# Antibody Fv variants against a Leptospira dehydratase

The target is 4a-hydroxytetrahydrobiopterin dehydratase from Leptospira interrogans.

Target sequence: MSDLNNADLELFKQKGWEIKFRTEIPLLSKTFLFPTYLSGLEFVNSLAHIAERLDHHPDLFLSYRKVTVEIFTHSKNTITDLDLRFAEETETIIRQG

Starting Fv: VH: QVQLQESGPGLVKPSETLSLTCTVSGFSVKNYDLHWVRQAPGKGLEWLGVIFSSGRTRYNTPFTSRLTISVDTSKNQFSLKLSSVTAADTAVYYCARGASLYFDHWGQGTLVTVSS VL: EIVLTQSPDFQSVTPKEKVTITCRASQSVKDALHWYQQKPDQSPKLLIKHASELESGIPSRFSGSGSGTDFTLTINSLEAEDAATYYCQQDKSYPLTFGQGTKLEIK

The predicted pose of the binder on its target:
């Protein structure tokens, strides 16, 4: 297990992230709302660029005027510091956009 | 208008703790990743560490045992404490706002001299 | 730790000339490379983010290029106000690191 602790995860929960489980593997998830379908698509494209820069890729679900982001570290089958870095970069995009 | 301003003592004795505060306006400290960077006289820039909007911290390797970065959301401030200082810690100290890990706004900088 | 090496350390330049500053990373940083300008007695100022994206409010004479390990900052027609020290910075990996700086002076 990485350096991740419960206090860190509670801080992300306060930002609207949640921990989901898929076959006992935890992942970090948040759904973002948008005024249009195309603004959600633009958000997906921005996250794709972050994923490529970090060499770390989420699952992204684009639905009508919402995007769900799900991320964990496949090589470790858990949430690691790199997932938290992705979540922090995601919040920066929303704040700026 | 986004602004950051460092404050704290300009002179610190060796072995003591350097303590600085960054007061910000135009944004809330709870919503941003916040950094400290320093520059020794006539030298380049050195990243010290970050406190993320999540509250997590990350420090540059030489400082992991001596550096604490914290946030006070009620005062819209964040701070640096660097313990056991020596003359090598003499520098201009900058606070900076991260986007997330590159710096889109910087404070004015404050010179801290470590001298007996 | 990723080391960034800038070239040259110092350059004396004539106004209106094209100026090129390079930054070489010790390992690939992809496009996670940013450029700052620091005028004498001032704090640094962001010029270029993600290798080539010009920051809002920065004159178009500044441009950035490169990816991986080799990066270039270009000033296409130098102005006197551009006399400053320029730094590259990477955020691909912790710790965040800066190049040693390139000082430009006007002849």
């Amino acid at each position: 297990m990485s350096d991740l602790n419960n206090a860190d995860l509670e801080l992300f929960k306060q930002k609207g992230w949640e921990i989901k489980f898929r076959t006992e593997i935890p992942l970090l998830s948040k759904t973002f709302l948008f005024p249009t379908y195309l603004s959600g698509l633009e958000f997906v494209n921005s996250l794709a660029h972050i994923a490529e820069r970090l060499d770390h890729h989420p699952d992204l679900f684009l639905s009508y005027r919402k995007v769900t982001v799900e991320i964990f570290t496949h090589s470790k089958n858990t949430i690691t510091d790199l997932d938290l870095r992705f979540a922090e970069e995601t919040e920066t995009i929303i704040r700026q956009g | 208008q986004v602004q950051l301003q460092e404050s704290g003592p300009g002179l610190v004795k060796p072995s003591e703790t350097l303590s600085l505060t960054c007061t910000v306006s135009g944004f809330s400290v709870k919503n941003y990743d916040l950094h400290w960077v320093r520059q020794a006289p006539g030298k380049g820039l050195e990243w010290l560490g970050v406190i993320f909007s999540s509250g997590r911290t990350r420090y540059n390797t030489p400082f992991t045992s001596r550096l604490t970065i914290s946030v006070d959301t009620s005062k819209n401030q964040f701070s640096l404490k660097l313990s056991s200082v020596t003359a090598a810690d003499t520098a201009v100290y900058y606070c900076a706002r991260g986007a997330s890990l590159y710096f889109d706004h910087w404070g004015q900088g404050t010179l801290v001299t470590v001298s007996s | 730790e990723i080391v960034l090496t800038q070239s040259p350390d110092f350059q004396s330049v004539t106004p209106k000339e094209k100026v090129t500053i390079t930054c070489r990373a010790s390992q690939s940083v992809k496009d996670a490379l940013h450029w700052y300008q620091q005028k004498p007695d001032q704090s640094p100022k962001l010029l270029i983010k993600h290798a080539s994206e010009l920051e809002s409010g920065i004159p178009s004479r500044f441009s950035g290029s490169g990816s991986g390990t080799d990066f270039t900052l270009t000033i296409n027609s130098l102005e006197a106000e551009d006399a400053a020290t320029y730094y590259c910075q990477q955020d691909k990996s912790y710790p965040l690191t800066f190049g040693q700086g390139t000082k430009l002076e006007i002849k």

All structures and binding effects described here are computed predictions, and none has been measured.

## CDR-H2 and CDR-L3

The first candidate carries H:p.Ser54Gly + L:p.Asp91Ser (H: and L: mark the binder's heavy and light chains, each numbered sequentially, and target residues have no prefix). It is a weaker predicted hit than the starting design, which remains the incumbent. In that design, H:Ser54 of CDR-H2 rests against Phe12 and hydrogen-bonds to Glu88, while L:Asp91 of CDR-L3 meets Arg85 through a backbone hydrogen bond. The mutant has no reliable modelled pose. Losing the hydroxyl beside Glu88 or the negative charge near Arg85 could each matter, but the pair does not separate their effects.

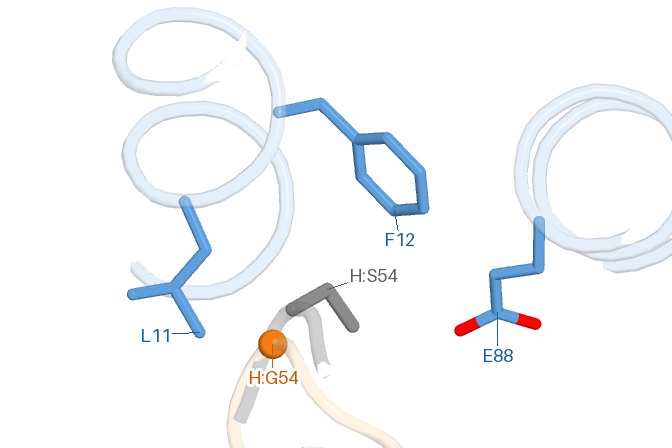
H:p.Ser54Gly, with the old side chain in gray, the new residue in orange, and target Leu11, Phe12 and Glu88 in blue. The close-ups each come from a single predicted structure, whose polar contacts are dashed; the discussion ignores those that don't recur across predictions.

For binding to the target, L:p.Lys92His is predicted to be harmful. The incumbent's CDR-L3 lysine forms a salt bridge with Asp55, and its backbone hydrogen-bonds to Arg85. The candidate cannot be placed with confidence, but histidine is shorter and mostly neutral, so it is probably a poorer partner for Asp55. Lysine stays.

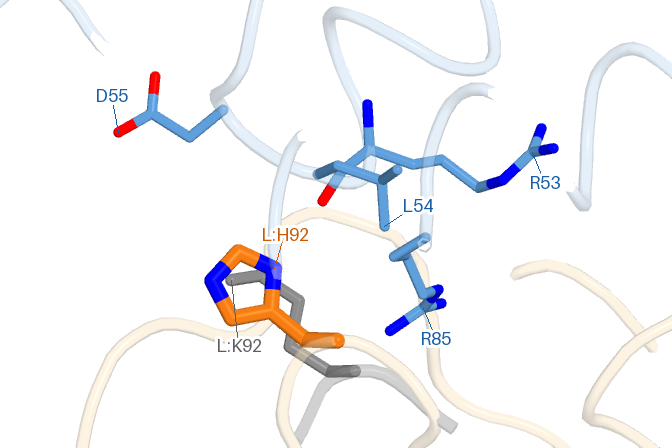
L:p.Lys92His beside target Arg53, Leu54, Asp55 and Arg85.

Per the model, H:p.Gly55Ser probably impairs recognition of the target. This CDR-H2 glycine only grazes Leu11, and the mutant yields no dependable complex, so contacts do not explain the drop. The loop may need a backbone conformation that glycine adopts more easily than other residues. The mutation is set aside.

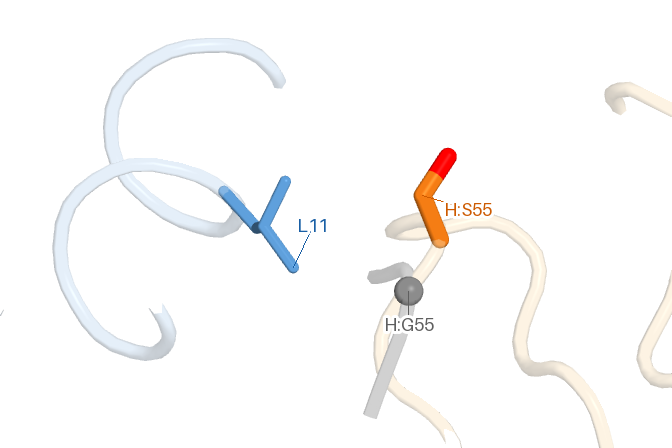
H:p.Gly55Ser near target Leu11.

Benchmarked against the incumbent, the H:p.Ser54Thr variant ranks higher for predicted binding. Threonine keeps the contact with Phe12, although serine's hydrogen bond to Glu88 is absent from this model. Elsewhere, H:Asp33 gains a hydrogen bond to Thr92, H:Ser100 settles against the same residue, and L:Asp31 forms a salt bridge with Arg53. The added methyl group may suit the aromatic surface of Phe12 and help seat the other loops. This candidate becomes the incumbent.

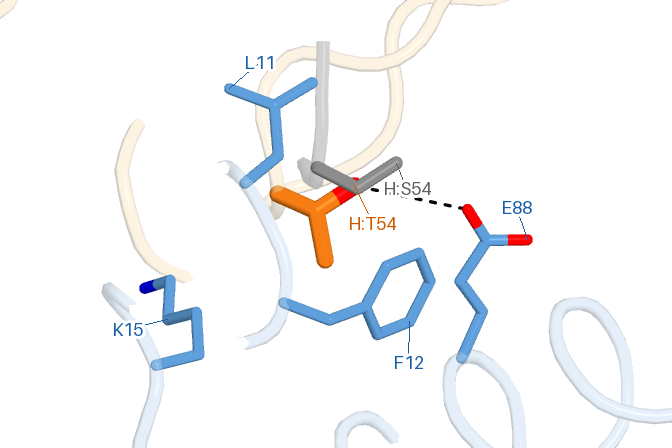
H:p.Ser54Thr among target Leu11, Phe12, Lys15 and Glu88.

With H:p.Arg56Phe, predicted binding deteriorates sharply versus the incumbent. The CDR-H2 arginine lies along Asp8 and Leu84 and forms salt bridges with Asp8, Asp81 and Glu88. No credible pose emerges for the mutant. Phenylalanine offers nonpolar surface but nothing to balance these carboxylates, which likely accounts for the size of the loss. Arginine is retained.

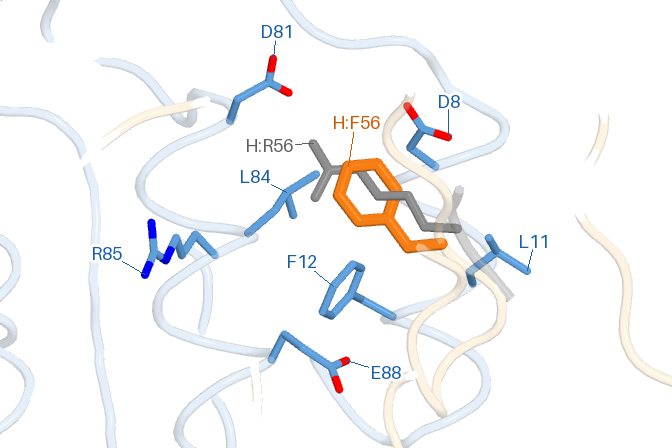
H:p.Arg56Phe with surrounding target residues, including Asp8, Asp81, Leu84 and Glu88.

## The light chain near target Arg53 and Arg85

The binder with L:p.His50Tyr is predicted to be a hit comparable to the incumbent. In CDR-L2, histidine both leans on Arg53 and hydrogen-bonds to it, whereas tyrosine keeps only the packing. Either ring appears adequate against the arginine, which suggests that the hydrogen bond adds little. The incumbent keeps histidine.

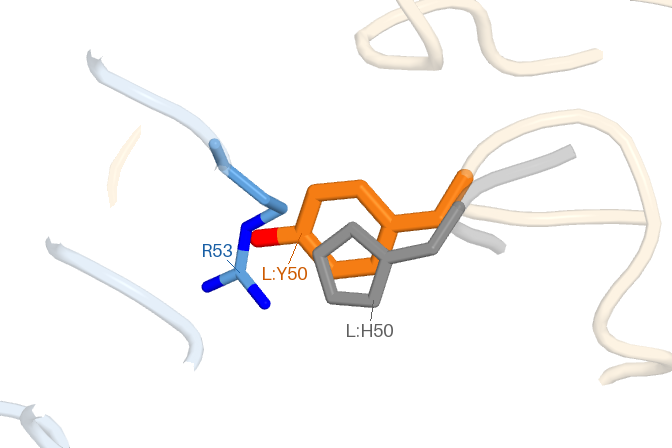
L:p.His50Tyr next to target Arg53.

For modelled binding, L:p.Ser93Gly is essentially inconsequential. Serine and glycine alike make only glancing contact with Arg85 from this CDR-L3 position, so the hydroxyl seems to have little interface work to do. The mutation is not carried forward.

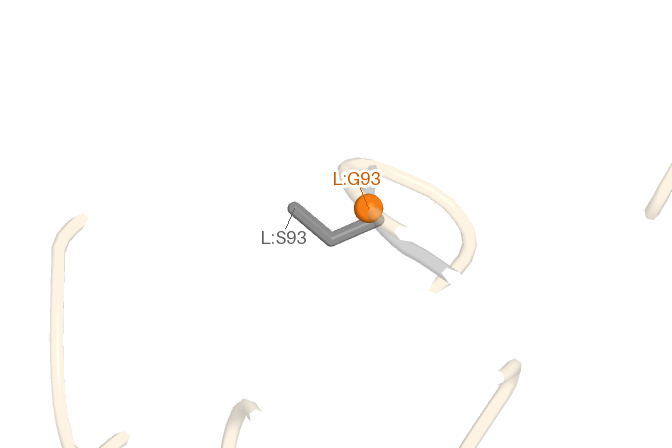
L:p.Ser93Gly, with no target residue close enough to be drawn.

## The heavy chain near target Thr92

Per the model, H:p.Asp33Phe probably enhances recognition of the target, and by a wide margin. The CDR-H1 aspartate hydrogen-bonds to Thr92 and pairs with Arg95. Phenylalanine gives up those interactions and lies across Glu88, Glu89 and Thr92. A plausible reading is that the ring covers this helical surface well while removing a negative charge from the neighbourhood of the glutamates.

Other contacts shift too. H:Thr54 now presses on Glu88, the H:Ala99 backbone hydrogen-bonds to Thr92, and H:Ser100 trades its packing on Thr92 for a hydrogen bond to Glu89. The salt bridge from H:Arg56 to Asp8 disappears, as does the backbone bond from L:Lys92 to Arg85. The candidate takes over as incumbent.

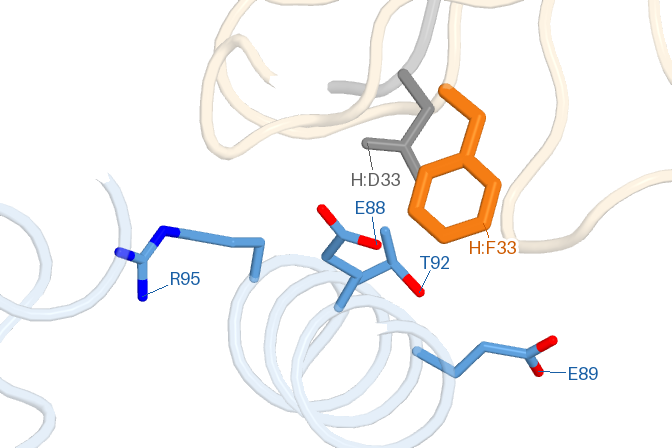
H:p.Asp33Phe facing target Glu88, Glu89, Thr92 and Arg95.

Set against this incumbent, the H:p.Ala99Pro variant ranks about equally for computed binding. The backbone hydrogen bond from this CDR-H3 position to Thr92 is present with either residue. The loop apparently accommodates proline's rigid ring without profiting from it, and alanine stays.

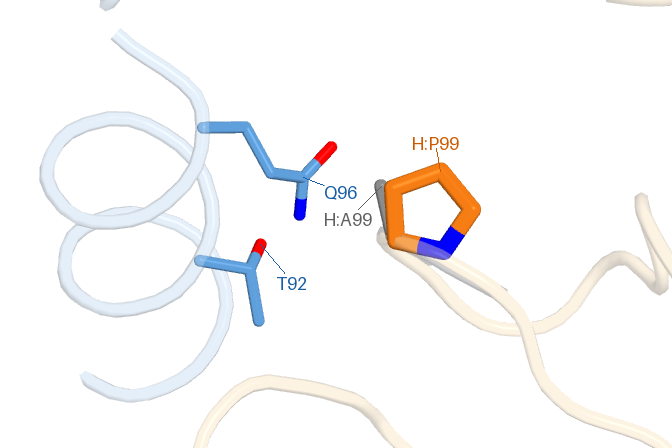
H:p.Ala99Pro near target Thr92 and Gln96.

## CDR-L1 and CDR-H1

With L:p.Ala32Leu, predicted binding improves over the incumbent. The CDR-L1 alanine has no consistent contact with the target, whereas leucine reaches Arg53 and packs against it. Arginine has a long aliphatic stem as well as a charged tip, so a larger nonpolar neighbour may bury surface that alanine leaves open. Leucine joins the incumbent.

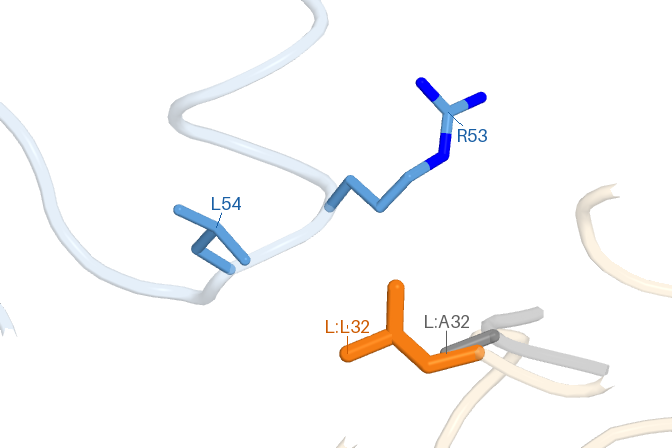
L:p.Ala32Leu beside target Arg53 and Leu54.

The binder with H:p.Phe33His + L:p.Lys30Arg is a weaker predicted hit than the incumbent. Histidine still touches Glu88 and Thr92 but loses phenylalanine's contact with Glu89. In CDR-L1, arginine stays against Asp55 but lacks lysine's hydrogen bond to the Glu52 backbone. The smaller, more polar ring could be responsible, as could the differently shaped cation, or both. Neither mutation is kept.

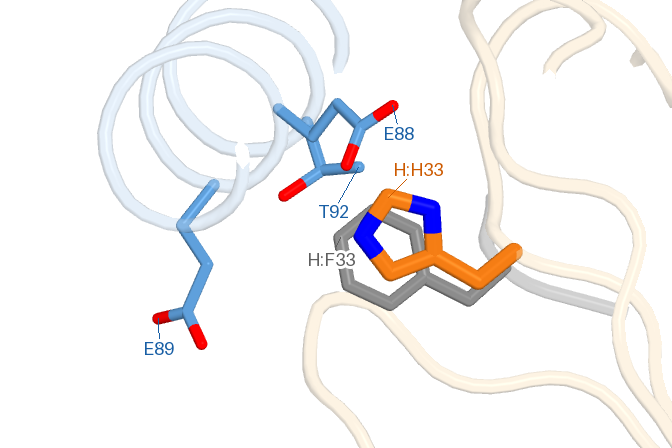
H:p.Phe33His facing target Glu88, Glu89 and Thr92.

## CDR-H2 together with other loops

For binding to the target, H:p.Thr54Arg + H:p.Leu101Trp is predicted to be very harmful. In the current incumbent, H:Thr54 sits against Phe12 and Glu88 and also hydrogen-bonds to the latter, while H:Leu101 of CDR-H3 rests on Arg85. Both replacements are much bulkier, so crowding is a reasonable guess. With no trustworthy pose for the pair, the cause cannot be assigned to either site. The incumbent stands.

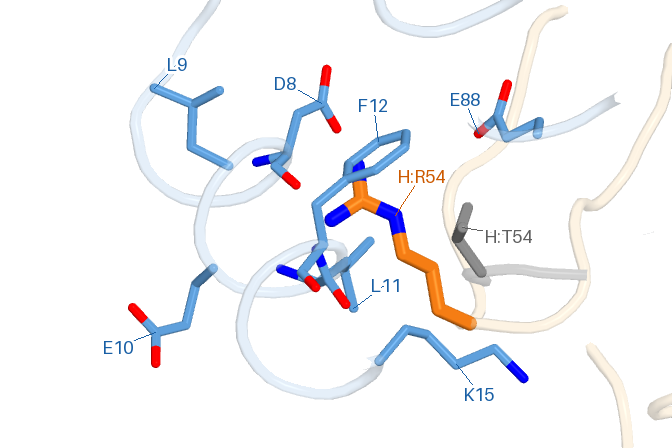
H:p.Thr54Arg laid onto the incumbent's pose, near target residues including Leu11, Phe12, Lys15 and Glu88.

Per the model, H:p.Ser53Asp + L:p.Asp31Asn probably leaves recognition of the target intact. H:Ser53 only skims Lys15, Glu88, Glu91 and Thr92. Aspartate there makes a hydrogen bond from its backbone to Lys15, bonds to the Thr92 backbone and contacts Glu88, bringing like charges close together. In CDR-L1, asparagine reduces the salt bridge with Arg53 to a faint touch, and L:Lys30 swaps its bond to the Glu52 backbone for a salt bridge with Asp55. Gains and losses may cancel, and the incumbent is unchanged.

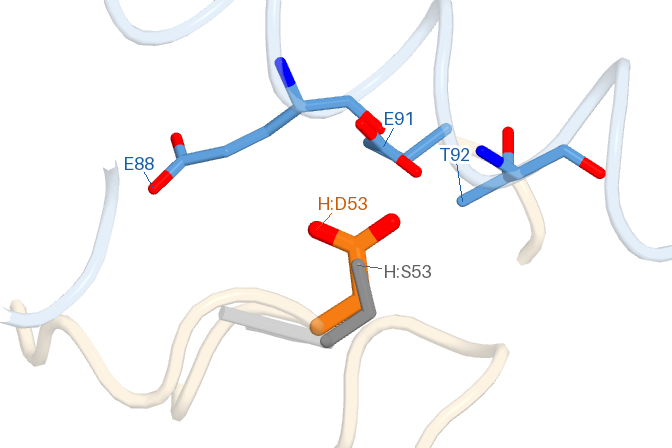
H:p.Ser53Asp beside target Glu88, Glu91 and Thr92.

Benchmarked against the incumbent, the H:p.Gly55Tyr + L:p.Tyr94His variant ranks far lower for predicted binding. H:Gly55 merely brushes Leu11, and L:Tyr94 of CDR-L3 hardly reaches Asp81. These marginal contacts do not explain the result, and the candidate's placement is uncertain. The earlier loss with serine at H:55 is consistent with a need for glycine, though the light-chain mutation may also contribute. Both mutations are dropped.

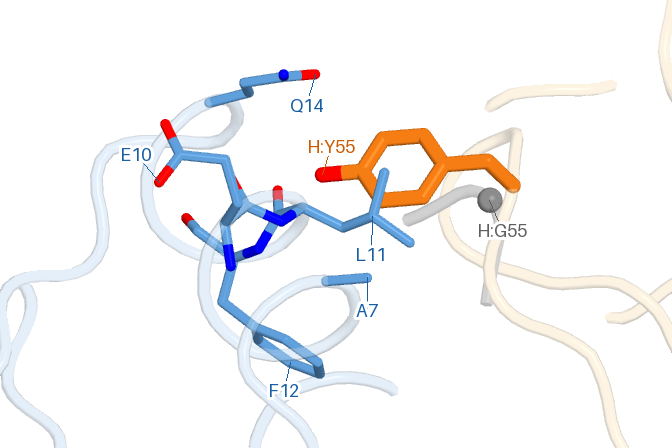
H:p.Gly55Tyr laid onto the incumbent's pose, with target Ala7, Glu10, Leu11, Phe12 and Gln14.

With H:p.Lys30Asp + H:p.Ser53Leu, computed binding improves over the incumbent. The CDR-H1 lysine makes only fleeting contact with Lys15, while aspartate hydrogen-bonds through its backbone to Arg95. At H:53, leucine replaces serine's loose contacts with packing against Glu91 and Thr92. Fuller coverage of the helix may help, as may an acidic residue near Lys15 and Arg95, but neither mutation is tested alone. Both are carried forward.

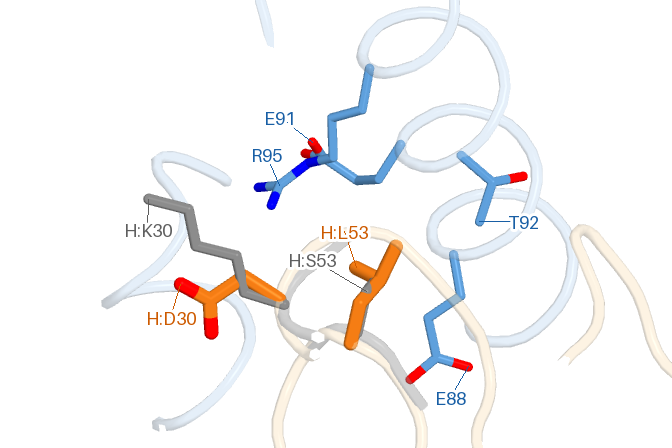
H:p.Lys30Asp + H:p.Ser53Leu with target Glu88, Glu91, Thr92 and Arg95.

## The whole interface

The best design of the series carries H:p.Lys30Asp + H:p.Asp33Phe + H:p.Ser53Leu + H:p.Ser54Thr + L:p.Ala32Leu. It ranks far above the start for predicted binding, and its interface is modelled with confidence.

Final Fv: VH: QVQLQESGPGLVKPSETLSLTCTVSGFSVDNYFLHWVRQAPGKGLEWLGVIFLTGRTRYNTPFTSRLTISVDTSKNQFSLKLSSVTAADTAVYYCARGASLYFDHWGQGTLVTVSS VL: EIVLTQSPDFQSVTPKEKVTITCRASQSVKDLLHWYQQKPDQSPKLLIKHASELESGIPSRFSGSGSGTDFTLTINSLEAEDAATYYCQQDKSYPLTFGQGTKLEIK

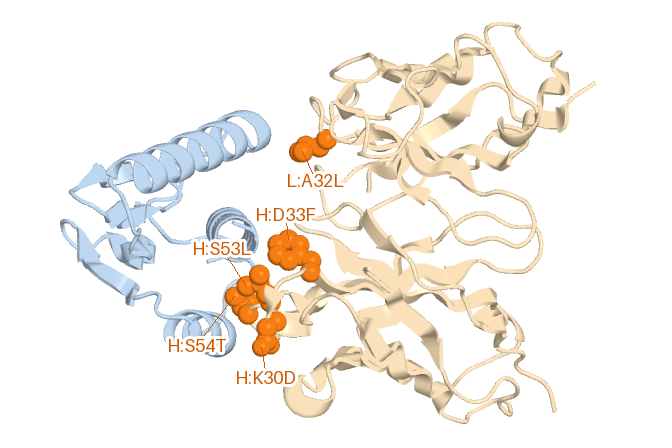
The whole final complex, with the target in pale blue, the binder in pale orange, and side chains that differ from the start as orange spheres.

The predictions favor nonpolar cover over the target's helical surface from Glu88 to Thr92. Phenylalanine at H:33 is the clearest case, while leucine at H:53 is supported only together with aspartate at H:30. Beside Phe12, they favor threonine at H:54 followed by glycine at H:55. The acidic patch around Asp81 and Glu88 appears to need arginine at H:56, with H:Arg58 also pairing with Asp81.

On the light chain, the predictions favor leucine at L:32 against Arg53, alongside a ring at L:50 and salt bridges from L:Asp31 and L:Glu53. Lysine is preferred to histidine at L:92. H:Leu101 and L:Asp91 hold Arg85, though neither is varied alone.

The changes to avoid, by these predictions, are removing the charge at H:56 and adding a side chain at H:55. Paired mutations also give reason for caution over glycine or arginine at H:54, tryptophan at H:101 and histidine at H:33. Overall, the predictions favor a binder that meets this target's acidic patch with positive charge and covers the neighbouring helical surfaces with well-fitted nonpolar side chains.